# Mutations in a minibinder against an archaeal nicotinamide-nucleotide adenylyltransferase

Target, nicotinamide-nucleotide adenylyltransferase from a Thermoplasmata archaeon: MARGLYVGRFQPFHRGHLETIRAIRADEAREELIVGVGSAQDSFQWNNPFTAGERIEMIGRALDEARIGGCMLVPIIDIHRHAEWVAYLEGLLPVFDRIYTNNPLTRLLFEQSGYTVTDTPLVERDRLEGTRLRSRIAEGQDISGELPPAVVRYLDQLNAPARLALLRAERNAPPESDRP

Starting design, a 65-residue minibinder: SKVDKIAEVLVEAVPGFTMRTPAYIYKGKAYVNLGDYYVVAYEDEDGEYHTEEVITEKEFEEVVN

Backbone model:
Amino acid sequence: MARGLYVGRFQPFHRGHLETIRAIRADEAREELIVGVGSAQDSFQWNNPFTAGERIEMIGRALDEARIGGCMLVPIIDIHRHAEWVAYLEGLLPVFDRIYTNNPLTRLLFEQSGYTVTDTPLVERDRLEGTRLRSRIAEGQDISGELPPAVVRYLDQLNAPARLALLRAERNAPPESDRP
Amino acid sequence: SKVDKIAEVLVEAVPGFTMRTPAYIYKGKAYVNLGDYYVVAYEDEDGEYHTEEVITEKEFEEVVN
Repeated sequence: MARGLYVGRFQPFHRGHLETIRAIRADEAREELIVGVGSAQDSFQWNNPFTAGERIEMIGRALDEARIGGCMLVPIIDIHRHAEWVAYLEGLLPVFDRIYTNNPLTRLLFEQSGYTVTDTPLVERDRLEGTRLRSRIAEGQDISGELPPAVVRYLDQLNAPARLALLRAERNAPPESDRP
Repeated sequence: SKVDKIAEVLVEAVPGFTMRTPAYIYKGKAYVNLGDYYVVAYEDEDGEYHTEEVITEKEFEEVVN
């Protein structure tokens, strides 16, 4: 019996992601879901501040808190080759036969390979956009309305506001491209 | 074609797949040629582009001509 697949960057994991997984799990009540943590090699950058391990930790805590089971969390390295992406995932992951996404390129690539693709909702897209959340965290704003409580507590443990503020400052600094 | 410019952009093509790639910029959107099709992407506050649509080469030519 094959699993569903839902891939995201989760930088960070927010309430919209949680509600999407909840809806998928309700649809696949007896089947497992692979939650793919994309760009797993990227970390400590302004647009990717959290490691794959940290993202897996925050997702796992949020799912446990929400009592959502049947999810397998898998880090996925970005191969930067869209034409080979489906075959790459087929070789990396346990067998899956359903894709959950709201991204039109993801839909096209998987449908061309013969998969069933199910749309996911765009839960509060503007308010929960990753770039906006990261900016608010860097500024020390209250984000408890946008993130699962378990994620809020985990980000506090990481001192995420300080990390993001530093990463934003380094993003604006001149590059050190002339270092040997 | 009548694009505004060609620029290298940072695009999240699918969730968790971000690439730096040449794109045609036209009326505020990036068009990334991926061979058989183009990704149409919008820019966020940080200058990163995100896929909003996939179109054919013929459709791209109709947009920019």

The binder's loop from Ala13 to Thr18 lies against target Gly8, Ser39, Asp78, Trp85 and Asn103. Binder Val14, Tyr37 and Val54 cover parts of a helical patch around target Leu105, while binder Asp44 and Asp46 meet a polar region around target Thr131. All structures and binding outcomes here are computational estimates, and none has been measured.

## The polar region, helical patch and central loop

The first variant is Asp44→Glu. This strand aspartate hydrogen-bonds to target Thr131 and sits near the like charge of target Glu129. The predicted result is a setback. Glutamate keeps the hydrogen bond but now presses against Glu129, and binder Thr18 loses its backbone bond to target Asp78. A longer acid may be harder to accommodate here.

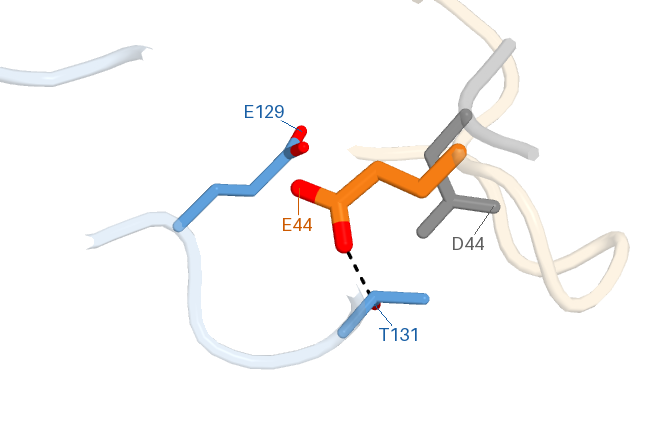
Asp44→Glu beside target Glu129 and Thr131, with the old side chain gray, the new one orange and target residues blue. Only one of the repeated predictions is pictured each time, with dashes for its possible hydrogen bonds; a bond that most other predictions lack is treated as absent in the text.

The next variant combines Glu12→Ile, Tyr37→His and Tyr42→Trp. Glu12 forms a salt bridge with target Arg9, Tyr37 rests on target Leu105 and Leu108, and Tyr42 only grazes target Arg125 and Glu129. Predicted binding deteriorates. Ile12 touches Arg9 without a salt bridge, His37 retains only Leu108, and Trp42 reaches target Arg127 and Leu128. Binder Gly16 also loses its bonds to target Ser39. These losses may outweigh the new packing, but no single mutation can be blamed.

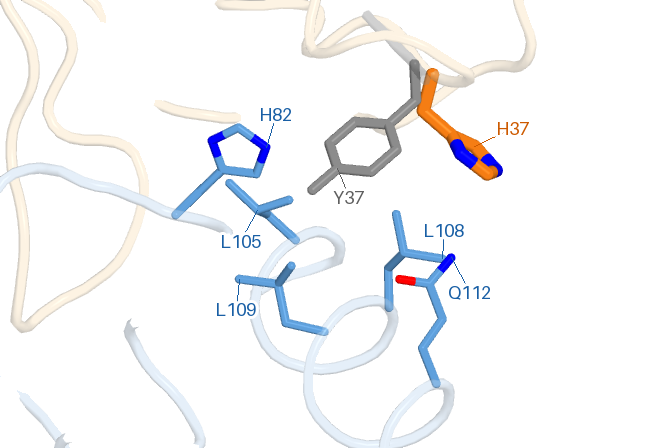
Tyr37→His with target His82, Leu105, Leu108, Leu109 and Gln112.

Gly16→Gln adds a side chain in the central loop, where glycine bonds to target Ser39 through its backbone. In the model, this is a large step backward. Glutamine keeps those bonds and contacts target Val7, Gly38, Ile76 and Trp85, but neighbouring binder residues lose contacts with target Gly8, Asp78 and Arg81. The added bulk probably shifts the loop.

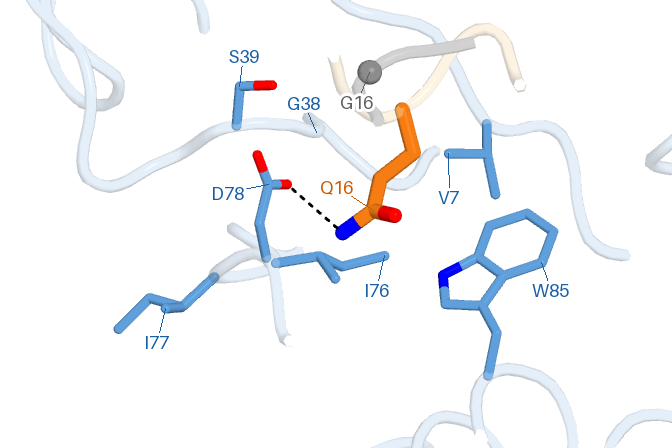
Gly16→Gln among target Val7, Gly38, Ser39, Ile76 and Trp85.

Tyr37→Ser, Glu45→Asp and Asp46→Glu are tested together. Tyr37 covers the target leucines, and Glu45 brushes target Arg132. Asp46 hydrogen-bonds to target Trp46, touches target Thr131, and holds target Arg171 through a salt bridge and a backbone bond. Computed affinity falls sharply relative to the best design so far. Ser37 scarcely reaches Leu108, Asp45 has no lasting contact, and Glu46 keeps the salt bridge without the hydrogen bonds. Lost hydrophobic cover and lost polar bonds could both contribute.

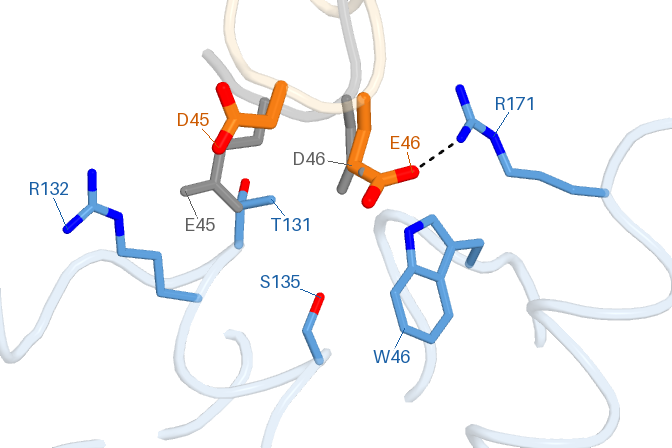
Asp46→Glu and Glu45→Asp near target Trp46, Thr131, Arg132 and Arg171.

Asp44→Leu removes the acid that bonds to target Thr131 and lies near target Glu129. The binder is predicted to bind more loosely. Leucine touches only Glu129, and the bond from binder Thr18 to target Asp78 disappears again, although binder Glu48 gains a salt bridge with target Arg134. Since glutamate also fares worse, this position seems to prefer a short polar side chain.

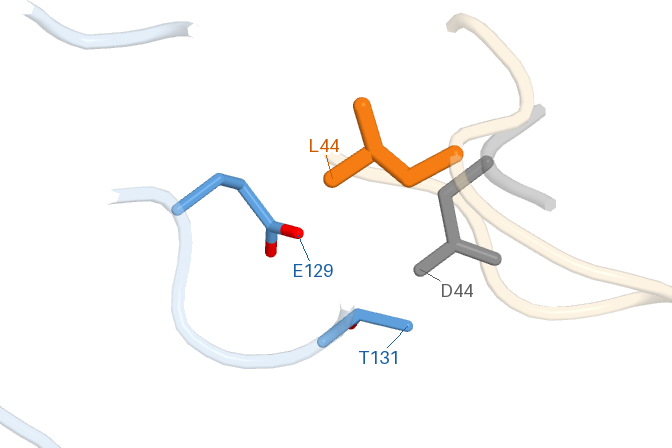
Asp44→Leu beside target Glu129 and Thr131.

Ala13→Pro alters a loop residue whose backbone bonds to target Asn103. The modelled complex is more stable, and the mutation is carried forward. Proline keeps that bond, while the hydrogen bond to target Thr131 passes from binder Asp44 to Asp46. These contacts do not clearly explain the gain, but proline restricts backbone rotation and may hold the loop in its bound shape.

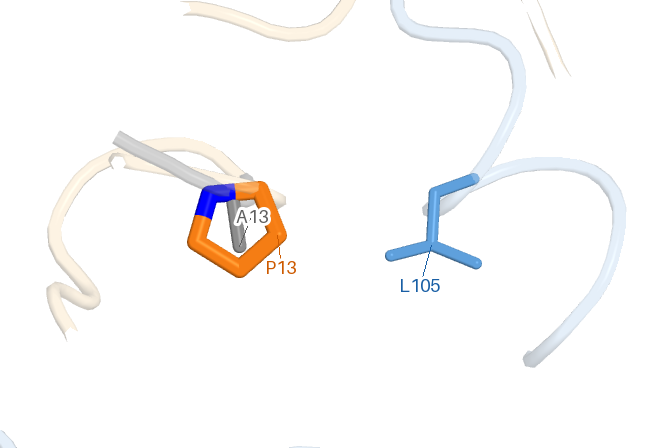
Ala13→Pro near target Leu105.

## The rim of the polar region

Tyr42→Leu replaces a strand residue that makes only glancing contact with target Glu129. The change is predicted to be neutral and is not kept. Leucine makes no persistent target contact, and the nearby aspartates rearrange around target Thr131 and Arg134. The tyrosine ring apparently contributes little.

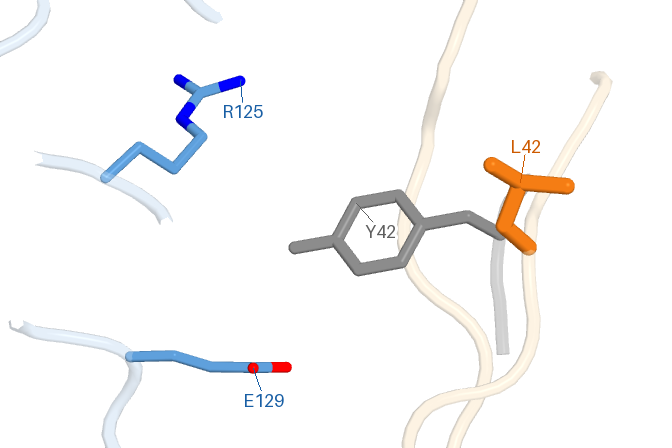
Tyr42→Leu near target Arg125 and Glu129.

Glu45→Lys reverses the charge of a loop residue that, in the best design so far, forms a salt bridge with target Arg132. Predicted binding holds steady, and glutamate stays. Lysine loses the bridge and just grazes target Thr131. The ion pair may be worth little because water competes for both charges.

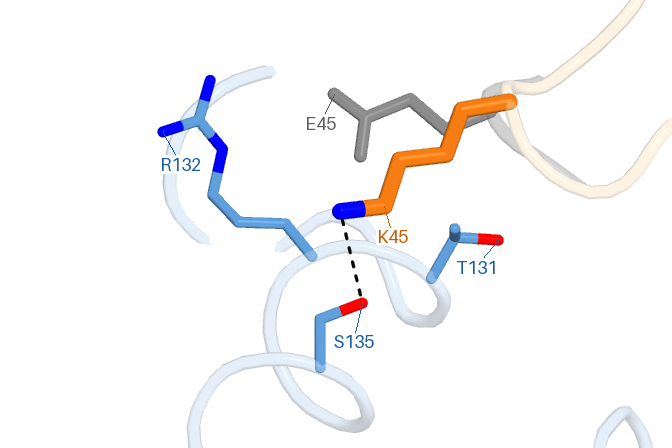
Glu45→Lys with target Thr131, Arg132 and Ser135.

## The central loop and the acidic loop

Gly16→Val puts a branched side chain on the residue whose backbone pairs with target Ser39. The prediction is a major step backward. Valine preserves that pairing and packs against target Val7, Gly38 and Trp85. Both polar glutamine and nonpolar valine add contacts here yet fare far worse, suggesting that the loop needs glycine's small size or its backbone freedom.

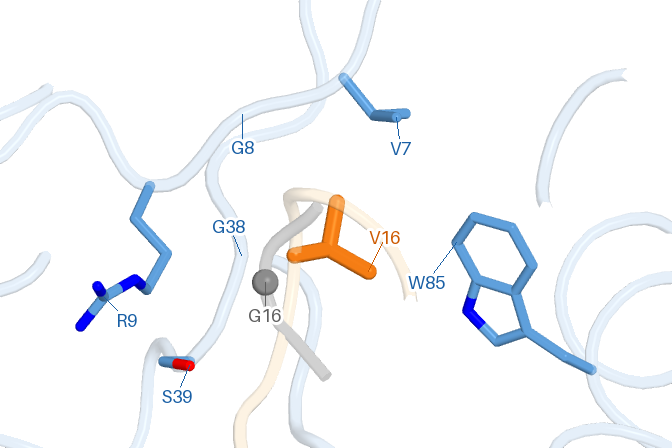
Gly16→Val among target Val7, Gly38, Ser39 and Trp85.

Asp46→Ile replaces an acid that now hydrogen-bonds to target Trp46 and Thr131 and, through its backbone, to target Arg171. Computed affinity drops steeply. Isoleucine lies against target Trp46, Asn47 and Thr131 but makes none of those bonds. Nonpolar contact appears to be a poor substitute in this arginine-rich region.

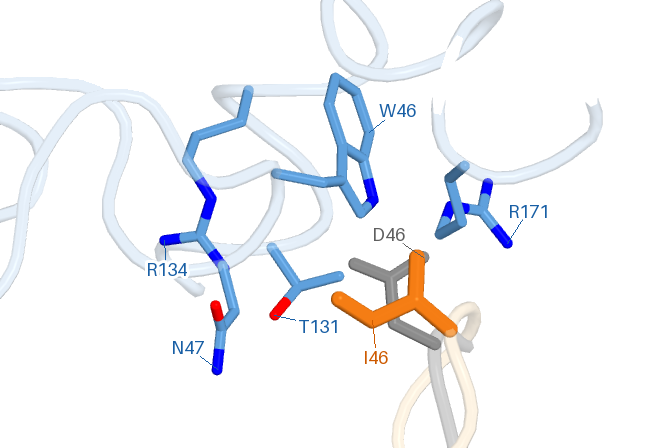
Asp46→Ile with target Trp46, Asn47, Thr131, Arg134 and Arg171.

The next variant joins Pro15→Tyr, Glu45→Lys and Glu48→Asp. Pro15 sits against target Val7 and Asn103, Glu45 pairs with target Arg132, and Glu48 pairs with target Arg9 and bonds to target Asn47. Binding is expected to be much looser. Tyr15 leaves Val7 and bonds to target Asn102, Lys45 faces the like charge of Arg132, and Asp48 trades Arg9 for target Arg171. Binder Asp46 also loses its bonds to target Trp46 and Thr131. Glu45→Lys is neutral alone, so suspicion falls on the other mutations or the combination.

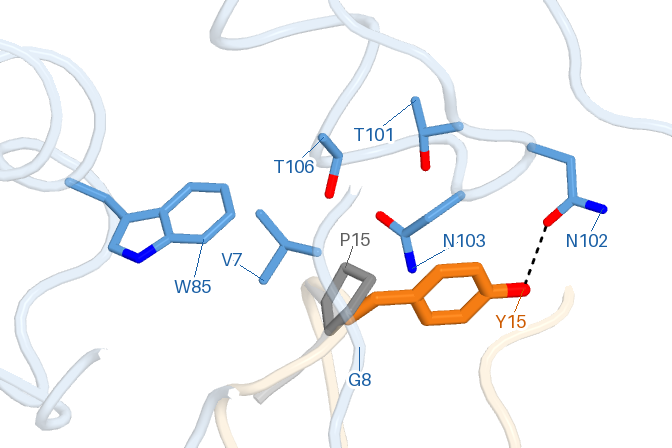
Pro15→Tyr among target Val7, Trp85, Asn102 and Asn103.

Pro15→Ala changes only the proline lying against target Val7 and Asn103. The complex is predicted to be more stable, and alanine joins Pro13 in the best design so far. Ala15 gains a backbone hydrogen bond to target Thr106, and binder Pro13 and Val14 now touch target His82. Unlike proline, alanine has a backbone NH to donate, which may let the loop settle more favorably.

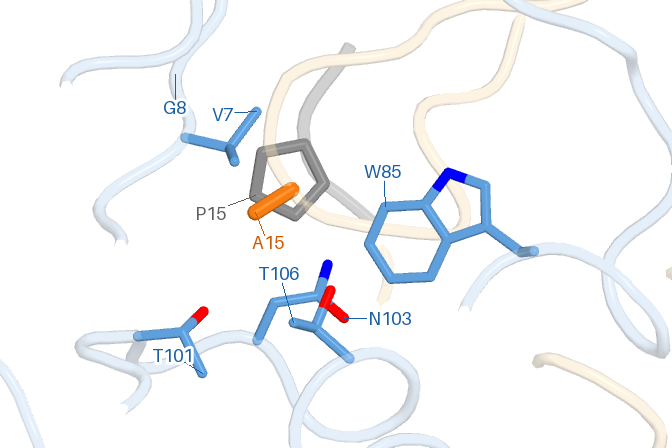
Pro15→Ala among target Val7, Thr101, Asn103 and Thr106.

Ala7→Met, Phe17→Gln and Tyr31→Trp are introduced together. Ala7 and Tyr31 are strand residues without lasting target contacts, while Phe17 now packs against target Val7, Gly38, Ser39, Ile76, Asp78 and Trp85. The predicted result is an improvement, and all three are carried forward. Gln17 touches Asp78 and hydrogen-bonds to target His82 and the backbone of target Ile79. Binder Asp36 and Tyr37 gain contact with target Ala83, while binder Glu12 loses its salt bridge. Glutamine's bonds are a plausible cause, but Met7 and Trp31, though still away from the target, could act through the binder's fold.

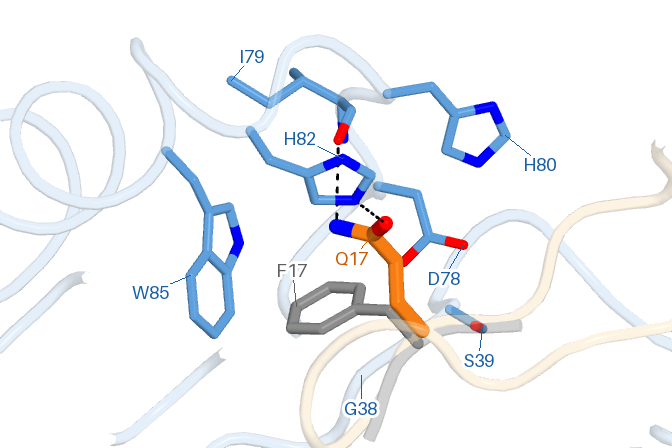
Phe17→Gln with target Asp78, Ile79, His80, His82 and Trp85.

Asp46→Trp places a large ring where aspartate now touches target Thr131 and forms a salt bridge with target Arg134. Modelled binding deteriorates. The tryptophan packs against target Thr131 and Arg132 but loses the bridge, and binder Gln17 loses its bond to target His82. As with isoleucine, packing does not seem to replace the acid's polar interactions.

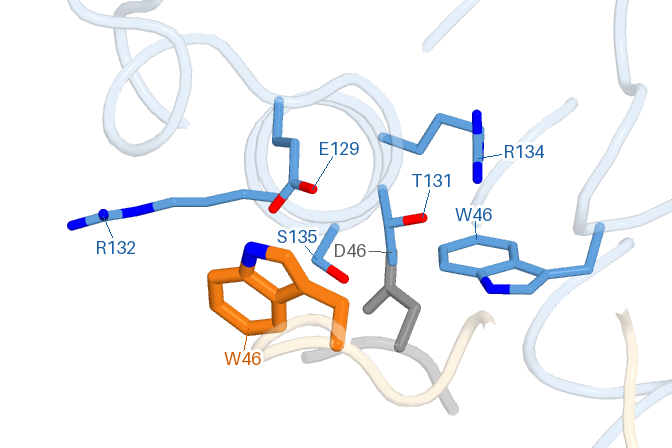
Asp46→Trp near target Thr131, Arg132 and Arg134.

Ala15→Ser adds a hydroxyl to a residue that now touches target Val7 and bonds through its backbone to target Thr106. In the model this looks like a wash, so alanine stays. Serine keeps both contacts and adds hydrogen bonds to target Thr101 and Thr106, but binder Gln17 loses its bonds to target Ile79 and His82. The gains and losses may cancel.

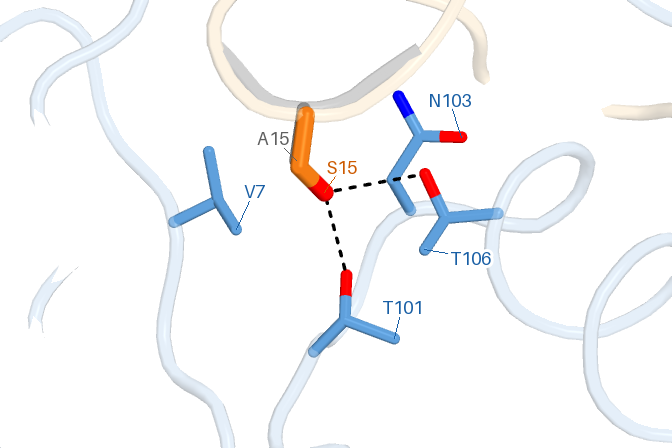
Ala15→Ser with target Val7, Thr101, Asn103 and Thr106.

## The resulting design

The best design overall carries Ala7→Met, Ala13→Pro, Pro15→Ala, Phe17→Gln and Tyr31→Trp. It is predicted to bind far better than the starting design, with a confidently modelled interface.

Final design: SKVDKIMEVLVEPVAGQTMRTPAYIYKGKAWVNLGDYYVVAYEDEDGEYHTEEVITEKEFEEVVN

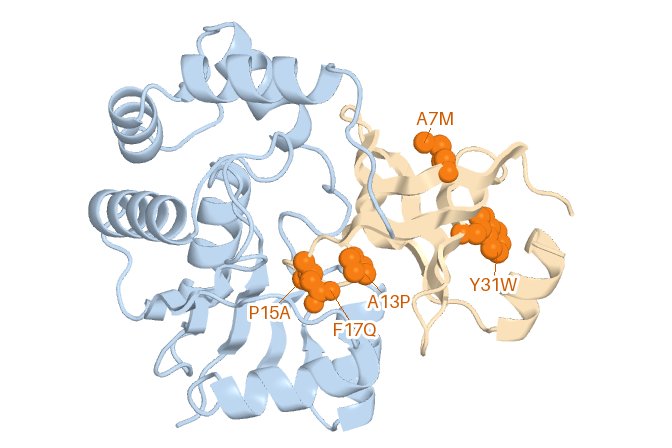
The final complex, with the target pale blue, the binder pale orange and the side chains that differ from the start as orange spheres.

## What the target wants from a binder

The predictions favor a close-fitting central loop whose backbone bonds to target Ser39, Asp78, Asn103 and Thr106. In the binder, this means proline at 13, a small residue such as alanine or serine at 15, and glycine at 16. Glutamine at 17 reaches target Ile79 and His82, although its benefit is not isolated.

Binder Val14, Tyr37 and Val54 supply hydrophobic cover around target Leu105. Smaller residues at 37 fare worse, though they are tested only alongside other mutations. Near target Thr131 and Arg134, the predictions favor aspartate at binder positions 44 and 46, while Glu48 links target Arg9, Asn47 and Arg134. Positions 42 and 45 tolerate leucine and lysine, respectively.

The changes to avoid, according to the models, are added bulk at 16, a longer acid or leucine at 44, and hydrophobic replacements at 46. Extra packing contacts do not by themselves improve predicted binding at this site.